The binder covers a surface of a YtkA-like domain-containing protein from unclassified Candidatus Aminicenantes, where strands and neighbouring loops present a mix of hydrophobic and charged side chains. All structures and binding outcomes here come from computation, not from measurement.

Target sequence: MEIEVPGAGGKEVMKRAMAFLAAYCLLLGPASADKLELKKKAGEYEVGISIDRNPPVVGDNTLEVKITDAAGNPLENAKVLVNYYMPPMPRMAPMNYKEQAKFKKGRYVLEMSLIMAGPWIIILKITAGEKTTTAKFNFDAH

Starting design, a 75-residue minibinder: MSVREQIREYLEIIRAIIEAIGDEDLMEQLEIKESLYPMLAAMGPNGERQLEILLRMLQRFYRRVVERYREVAAA

This is the structural model for those sequences.
């Protein structure tokens, strides 16, 4: 019926339809982003992780960790121990991996190998000076 | 050389290096990775992708273990 009102009503409906379609396309675009990003507060820090596959995959994934202090400055010269694991399975050795991420250009980077699909947990142990702070993240690998 | 032969060789040389360092944390990590091999090998062709992932994991672990050995030797 939008065509049956050739005056201002017809043009206004067309503008709204095109705006809605454009907004819809914008929403769909970001929903398929190539990275998984999770962020939370841990103690005095804001801790974000980024995984270069979304969803993370069975195989190799690049984990990047960004840590900022209360003033918004990057936390540098910290030790970031990454512990990633699947929930324990009684008849198997734990799939529980620990490795220190390396600092590169304002972030802490680790190549994270995920052996199986399913739920994974990351615990970050962040040591700066004598203080240790932890942050926990969950995701499913496909 | 096959993926399985490469895995066994990495496990063997990594163990020798870790034993020379005496690093208990690295030994624990080796044992966890080592315990995956027989499980994945028993899956036959269905476990081949996982064995390839394990091999890459061991290659990275080897570099980390060698780095640690050099740090201890320099101390």
């Amino acid at each position: 019926m939008e065509i049956e009102v050739p005056g201002a009503g017809g043009k206004e409906v067309m503008k709204r339809a095109m705006a809605f379609l454009a907004a819809y396309c914008l929403l769909l675009g970001p929903a398929s982003a190539d990275k998984l990003e999770l962020k939370k507060k841990a103690g005095e820090y804001e801790v974000g992780i980024s995984i270069d596959r979304n969803p993370p995959v069975v195989g190799d994934n690049t984990l990047e960790v960004k840590i900022t202090d209360a003033a918004g400055n990057p936390l540098e010269n910290a030790k970031v121990l990454v512990n990633y694991y699947m929930p324990p399975m009684p008849r198997m050795a734990p799939m529980n991996y620990k490795e220190q991420a390396k600092f590169k250009k304002g972030r802490y980077v680790l190549e994270m190998s995920l052996i199986m699909a399913g739920p994974w947990i990351i615990i970050l142990k962040i040591t700066a000076g004598e203080k240790t702070t932890t942050a926990k993240f969950n995701f499913d690998a496909h | 050389m096959s993926v399985r032969e490469q895995i066994r060789e990495y496990l063997e040389i990594i163990r020798a290096i870790i034993e020379a360092i005496g690093d208990e944390d690295l030994m624990e990590q080796l044992e966890i990775k080592e315990s995956l091999y027989p499980m994945l090998a028993a899956m036959g062709p269905n476990g081949e992708r996982q064995l390839e992932i394990l091999l890459r994991m061991l290659q990275r672990f080897y570099r980390r273990v060698v780095e640690r050995y050099r740090e201890v030797a320099a101390a």

The binder starts with two helices against the target. From helix 2, Gln29, Ile32, Leu36 and Met39 lie along the target's stretch from Met92 to Lys98. From helix 3, Gln50, Ile53 and Met57 gather around target Ile115, while Arg56, Arg60, Arg64 and Glu67 form salt bridges.

## Trial 1: K33H

Binder Lys33, on helix 2, only grazes target Tyr97. With histidine there, the design ranks far higher than the start, and K33H is carried forward. His33 rests against Tyr97, although binder Leu36 loses touch with target Met95. A compact ring probably suits the aromatic tyrosine better than a flexible lysine does.

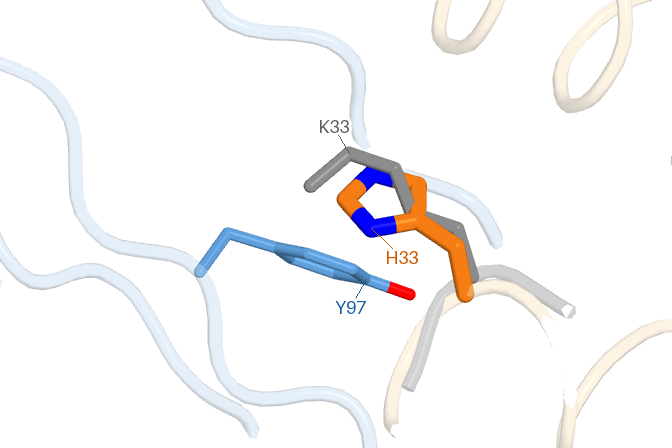
K33H beside target Tyr97, with the old side chain gray, the new one orange and target residues blue. Dashes in these pictures mark polar contacts in a single prediction; a bond that most other predictions lack is treated as absent in the text.

## Trial 2: M39Y and M43Q

On helix 2, Met39 contacts target Met92 and Ala93, while Met43 has no lasting partner. Predicted binding is weaker, so neither substitution stays. Tyr39 keeps Met92 but loses Ala93, and binder Glu67 loses its salt bridge to target Lys102. The rigid ring may fit this loop poorly, though M43Q could contribute.

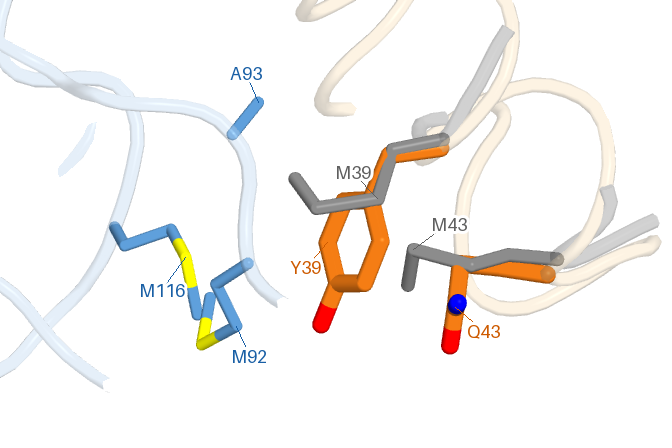
M39Y and M43Q with target Met92, Ala93 and Met116.

## Trial 3: Q29D and R60K

Binder Gln29 hydrogen-bonds to the backbone of target Asn96 and Lys98. Binder Arg60 forms a salt bridge with target Asp60, touches Glu111 and hydrogen-bonds to Ser113. The variant ranks far lower and is dropped. It has no reliable placement on the target. Both replacements are shorter and may fail to reach these partners, but their effects cannot be separated.

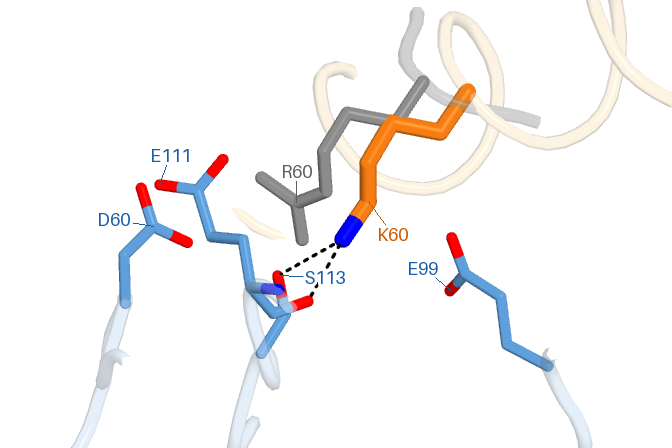
R60K with target Asp60, Glu99, Glu111 and Ser113.

## Trial 4: P38A and R49Y

Pro38, on helix 2, makes no stable target contact; Arg49, on helix 3, touches target Val58 and hydrogen-bonds to its backbone. Computed binding goes up, and both substitutions join the best design so far. The contacts do not explain this: Tyr49 only brushes Val58, and binder Arg64 loses a backbone hydrogen bond to target Lys98. Replacing proline might steady the helix, but P38A is not tested alone.

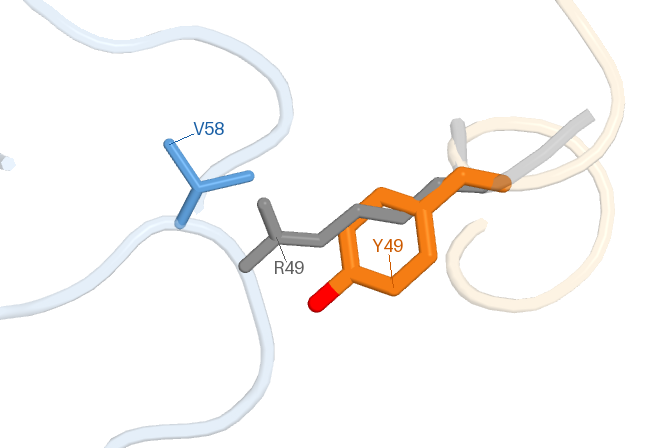
R49Y beside target Val58.

## Trial 5: Q29E and M39F

Binder Gln29 holds the backbone of target Asn96 and Lys98, and binder Met39 lies against target Met92 and Ala93. Predicted binding is much weaker, and the pair is discarded. Glu29 loses the hydrogen bonds and sits near target Glu99, while binder His33 loses target Tyr97. Phe39 keeps both loop contacts. Charge repulsion and the loss of glutamine's hydrogen-bond donor are plausible causes, though phenylalanine may also cost something.

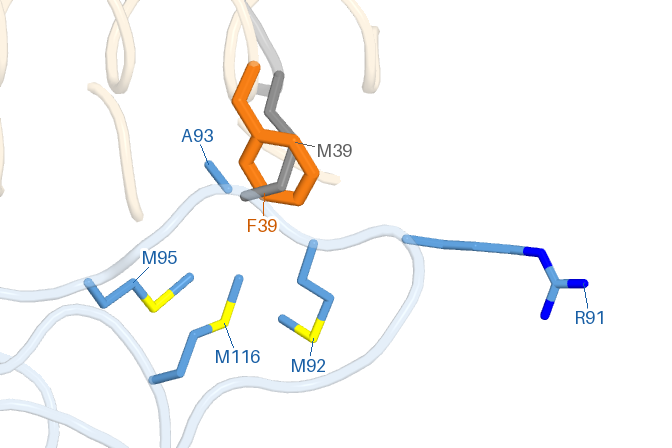
M39F with target Arg91, Met92, Ala93, Met95 and Met116.

## Trial 6: L26D, L36K and M39E

Along helix 2, Leu26 has no lasting target contact, Leu36 touches target Ile115, and Met39 touches target Met92 and Ala93. Computed binding goes up sharply, and all three substitutions are kept. Lys36 reaches target Met95 as well as Ile115, presumably with its long hydrocarbon stem. Glu39 retains both loop contacts and adds a hydrogen bond to the Ala93 backbone, while Asp26 finds no steady partner. The added contacts probably help, but the gain belongs to the set.

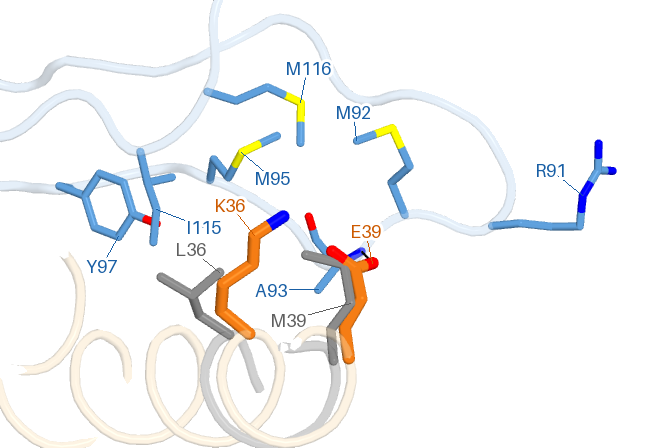
L36K and M39E with target residues including Met92, Ala93, Met95 and Ile115.

## Trial 7: H33R and K36R

Binder His33 sits against target Tyr97, and binder Lys36 against target Met95 and Ile115. With two arginines, the design ranks far lower and is set aside. Those contacts persist, and Arg36 even adds a hydrogen bond to the backbone of target Ala93, so contacts alone do not account for the fall. The larger charged groups may be harder to accommodate on this hydrophobic patch.

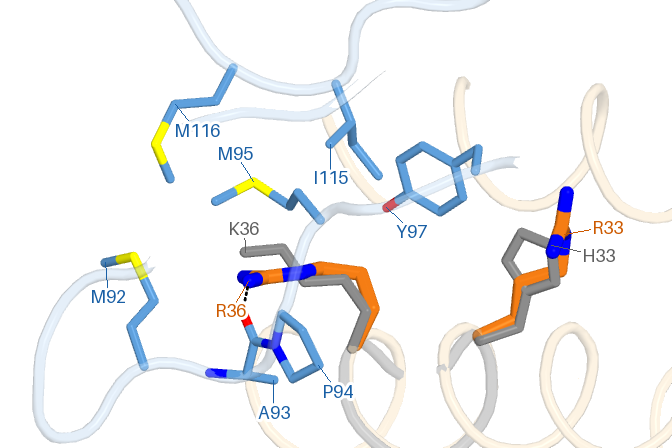
H33R and K36R with target residues including Ala93, Met95, Tyr97 and Ile115.

## Trial 8: R56I

Arg56, on helix 3, leans on target Asp60 and forms a salt bridge with it. Computed binding goes down, so arginine stays. Ile56 only skims target Asp60 and Ser113. Binder Met57 gains contact with target Ile115, which apparently does not repay the lost charge pairing.

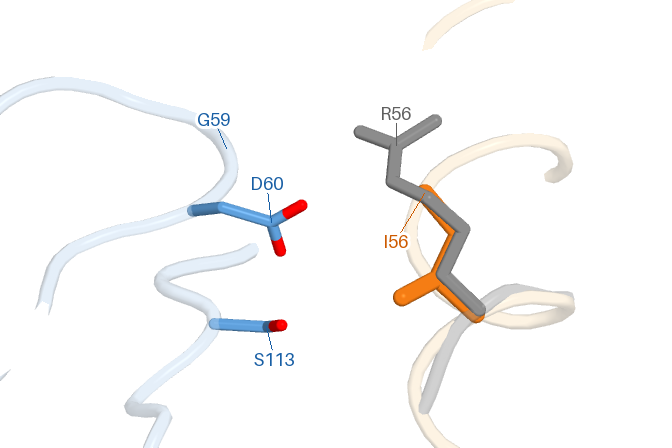
R56I with target Gly59, Asp60 and Ser113.

## Trial 9: R60L

Binder Arg60, which links target Asp60, Glu111 and Ser113, now changes alone. Leucine makes predicted binding much weaker and is not kept. No dependable bound arrangement emerges. Leucine can supply neither the salt bridge nor the hydrogen bond, suggesting that these help position helix 3.

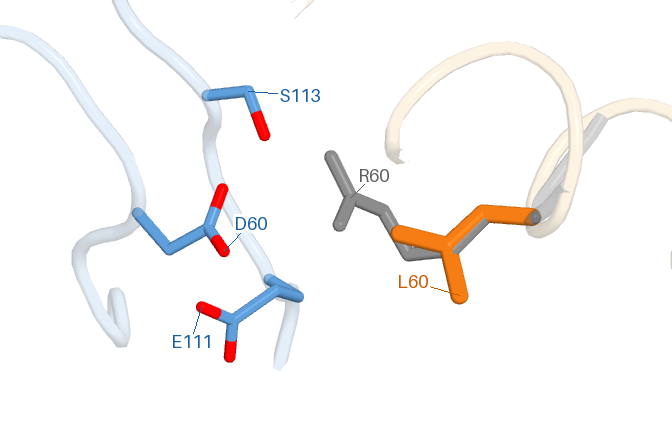
R60L, laid onto the earlier design's pose, with target Asp60, Glu111 and Ser113.

## Trial 10: E39D, L40F and M57I

On helix 2, Glu39 engages target Met92 and Ala93, and Leu40 grazes target Ile115. On helix 3, Met57 contacts target Tyr97 and Ser113. The combination ranks far lower than the best design so far and is dropped. Phe40 gains contact with target Met95 and Ile115, but Asp39 keeps only its hydrogen bond, and binder Ile57 and Ile32 both lose Tyr97. Poorer coverage of the tyrosine and the loop may outweigh the gains, with no single substitution clearly responsible.

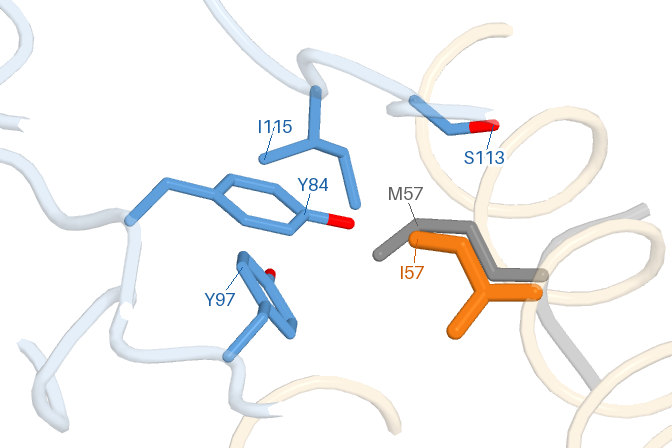
M57I with target Tyr84, Tyr97, Ser113 and Ile115.

## Trial 11: L40D

Binder Leu40 makes only glancing contact with target Ile115. With aspartate, computed binding goes down steeply, so leucine remains. The binder adopts a different pose, with Asp40 just reaching target Ala93. A charge may be unwelcome so near the hydrophobic patch, or leucine may support the binder's own fold.

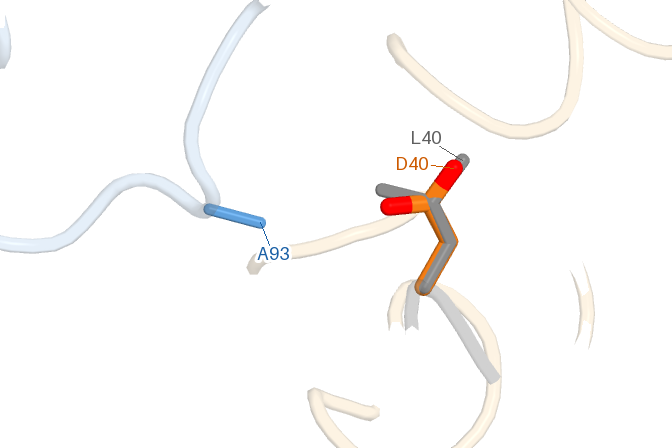
L40D with target Ala93, the old binder laid onto the new pose.

## Trial 12: E39F

Binder Glu39 lies against target Met92 and Ala93 and hydrogen-bonds to the latter's backbone. Predicted binding is far weaker with phenylalanine, and glutamate is retained. Phe39 touches both residues but cannot make the bond. This lone substitution suggests that the loop rewards a polar partner more than hydrophobic bulk.

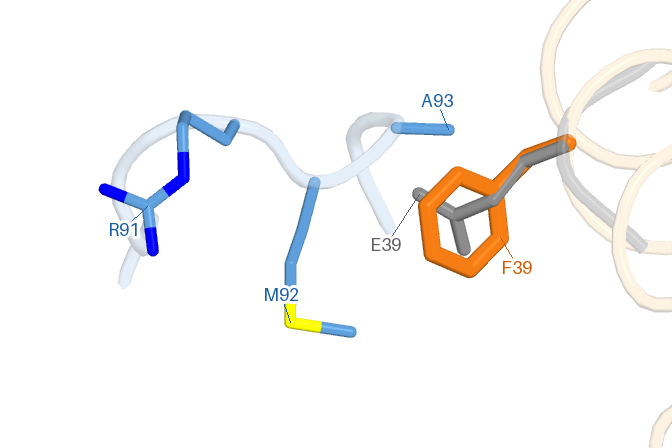
E39F with target Arg91, Met92 and Ala93.

## Trial 13: R60Y

Tyrosine replaces binder Arg60, the partner of target Asp60, Glu111 and Ser113. The design ranks far lower and is discarded. Its position on the target is uncertain. Tyrosine can hydrogen-bond, but it lacks the positive charge and flexibility that this acidic patch seems to need.

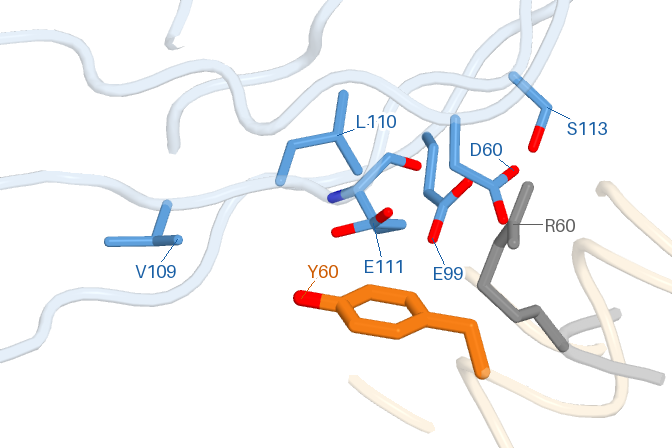
R60Y with target residues including Asp60, Glu99, Glu111 and Ser113.

## Trial 14: M57F

Binder Met57 contacts target Tyr97 and Ser113. Computed binding goes down markedly with phenylalanine, so methionine stays. Phe57 touches the same two residues, leaving the loss unexplained by contacts. A flexible chain may fit this space more easily than a rigid ring.

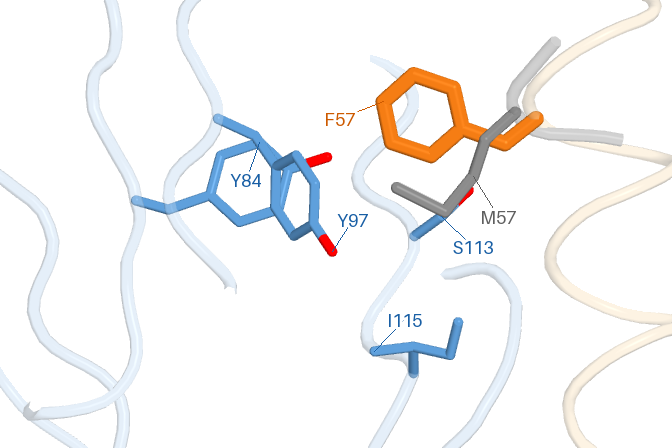
M57F with target Tyr84, Tyr97, Ser113 and Ile115.

## Trial 15: I32R, I53M and R64F

Binder Ile32 touches target Asn96 and Tyr97; binder Ile53 nestles among target Val58, Gly59 and Ile115; binder Arg64 pairs with target Glu99. Predicted binding is much weaker, and none of the three is kept. The complex cannot be modelled with confidence. Two hydrophobic contacts change and a salt bridge is removed together, so any of them could be responsible.

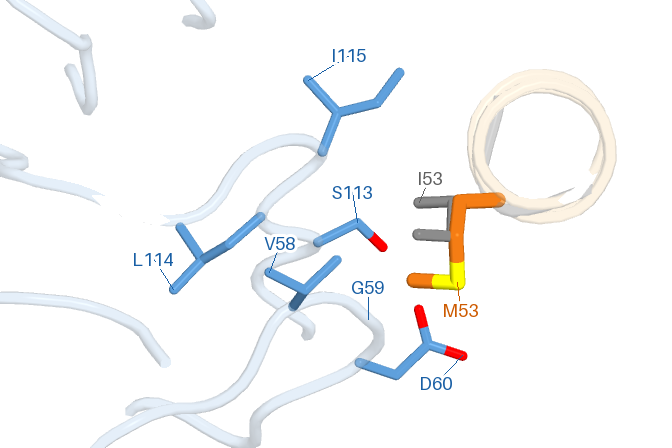
I53M, laid onto the earlier design's pose, with target residues including Val58, Gly59 and Ile115.

## Trial 16: I53N

Here binder Ile53 changes alone, at its site against target Val58, Gly59 and Ile115. The asparagine variant ranks far lower and is dropped. It finds no well-defined seat on the target, probably because a polar amide is a poor match for valine and isoleucine neighbours.

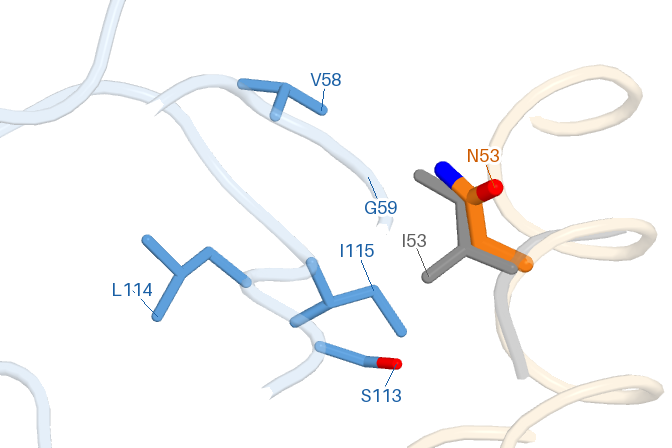
I53N, laid onto the earlier design's pose, with target residues including Val58, Gly59 and Ile115.

## Trial 17: L54D and R60Y

On helix 3, Leu54 touches target Ile115, and Arg60 engages target Asp60, Glu111 and Ser113. Computed binding goes down greatly, leaving the best design so far unchanged. Again the placement is unreliable. R60Y alone already has that effect, so the cost of Asp54 is unknown, although a charge beside Ile115 is plausibly unfavorable.

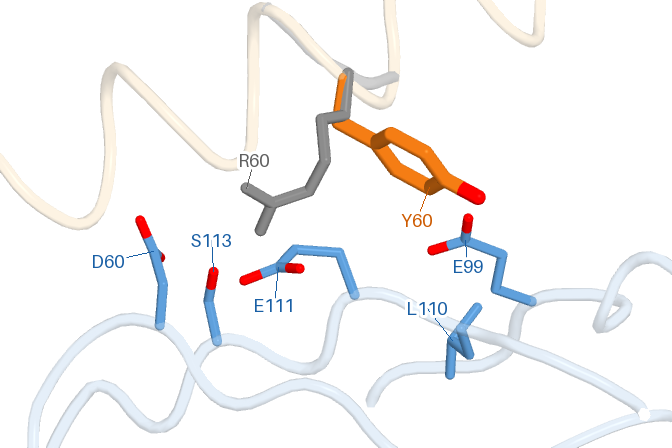
R60Y, laid onto the earlier design's pose, with target residues including Asp60, Glu111 and Ser113.

## Trial 18: Q29Y, Y49M and E67S

Binder Gln29 bonds to the backbone of target Asn96 and Lys98. On helix 3, Tyr49 brushes target Val58 and Glu67 pairs with target Lys102. This variant ranks far lower and is not adopted. Tyr29 keeps the Lys98 bond but loses Asn96, Met49 remains marginal, and Ser67 has no stable partner. Binder Ile32 also loses its contacts, and binder Arg60 switches from target Asp60 to Glu99. The losses suggest a shifted interface, which cannot be traced to one substitution.

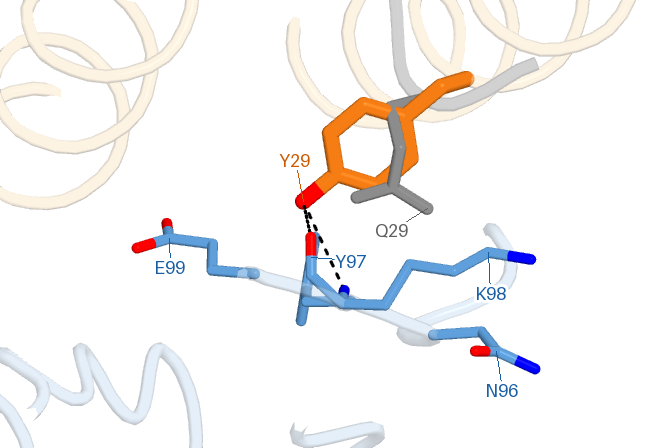
Q29Y with target Asn96, Tyr97, Lys98 and Glu99.

## The final design

The overall best is the design from trial 6, carrying L26D, K33H, L36K, P38A, M39E and R49Y. It ranks far higher than the start, and its interface is predicted with confidence.

Final sequence: MSVREQIREYLEIIRAIIEAIGDEDDMEQLEIHESKYAELAAMGPNGEYQLEILLRMLQRFYRRVVERYREVAAA

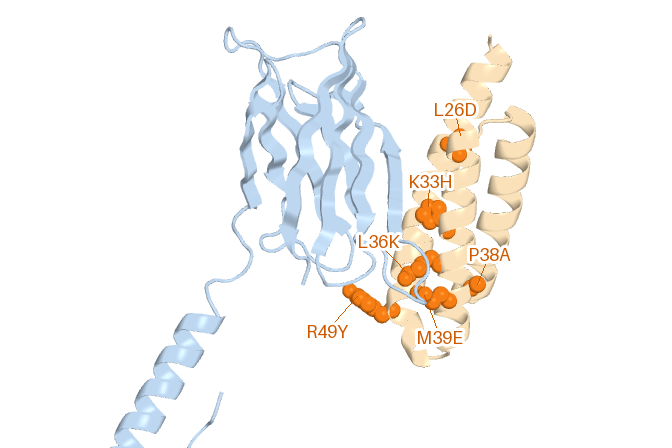
The final complex, with the target pale blue, the binder pale orange and side chains that differ from the start as orange spheres.

## What this target wants from a binder

On helix 2, the predictions favor an amide at position 29 to bond with the target's strand backbone, and Ile32 and His33 against target Tyr97. Histidine is the one gain traced to a single substitution. They also favor Lys36 across target Met95 and Ile115, together with Glu39, which both touches the target loop and hydrogen-bonds to Ala93.

On helix 3, they favor hydrophobic Ile53 and Leu54 against target Ile115, and flexible Met57 by target Tyr97 and Ser113. Arg56 and Arg60 pair with target Asp60, and every variant lacking Arg60 loses a reliable pose. Binder Arg64 and Glu67 complement target Glu99 and Lys102, though neither is tested alone.

The predictions argue against aromatic rings at binder positions 39, 57 and 60, aspartate at 40 and a polar residue at 53. Acids at 29 and arginines at 33 and 36 also look unfavorable, but that evidence comes only from combined substitutions.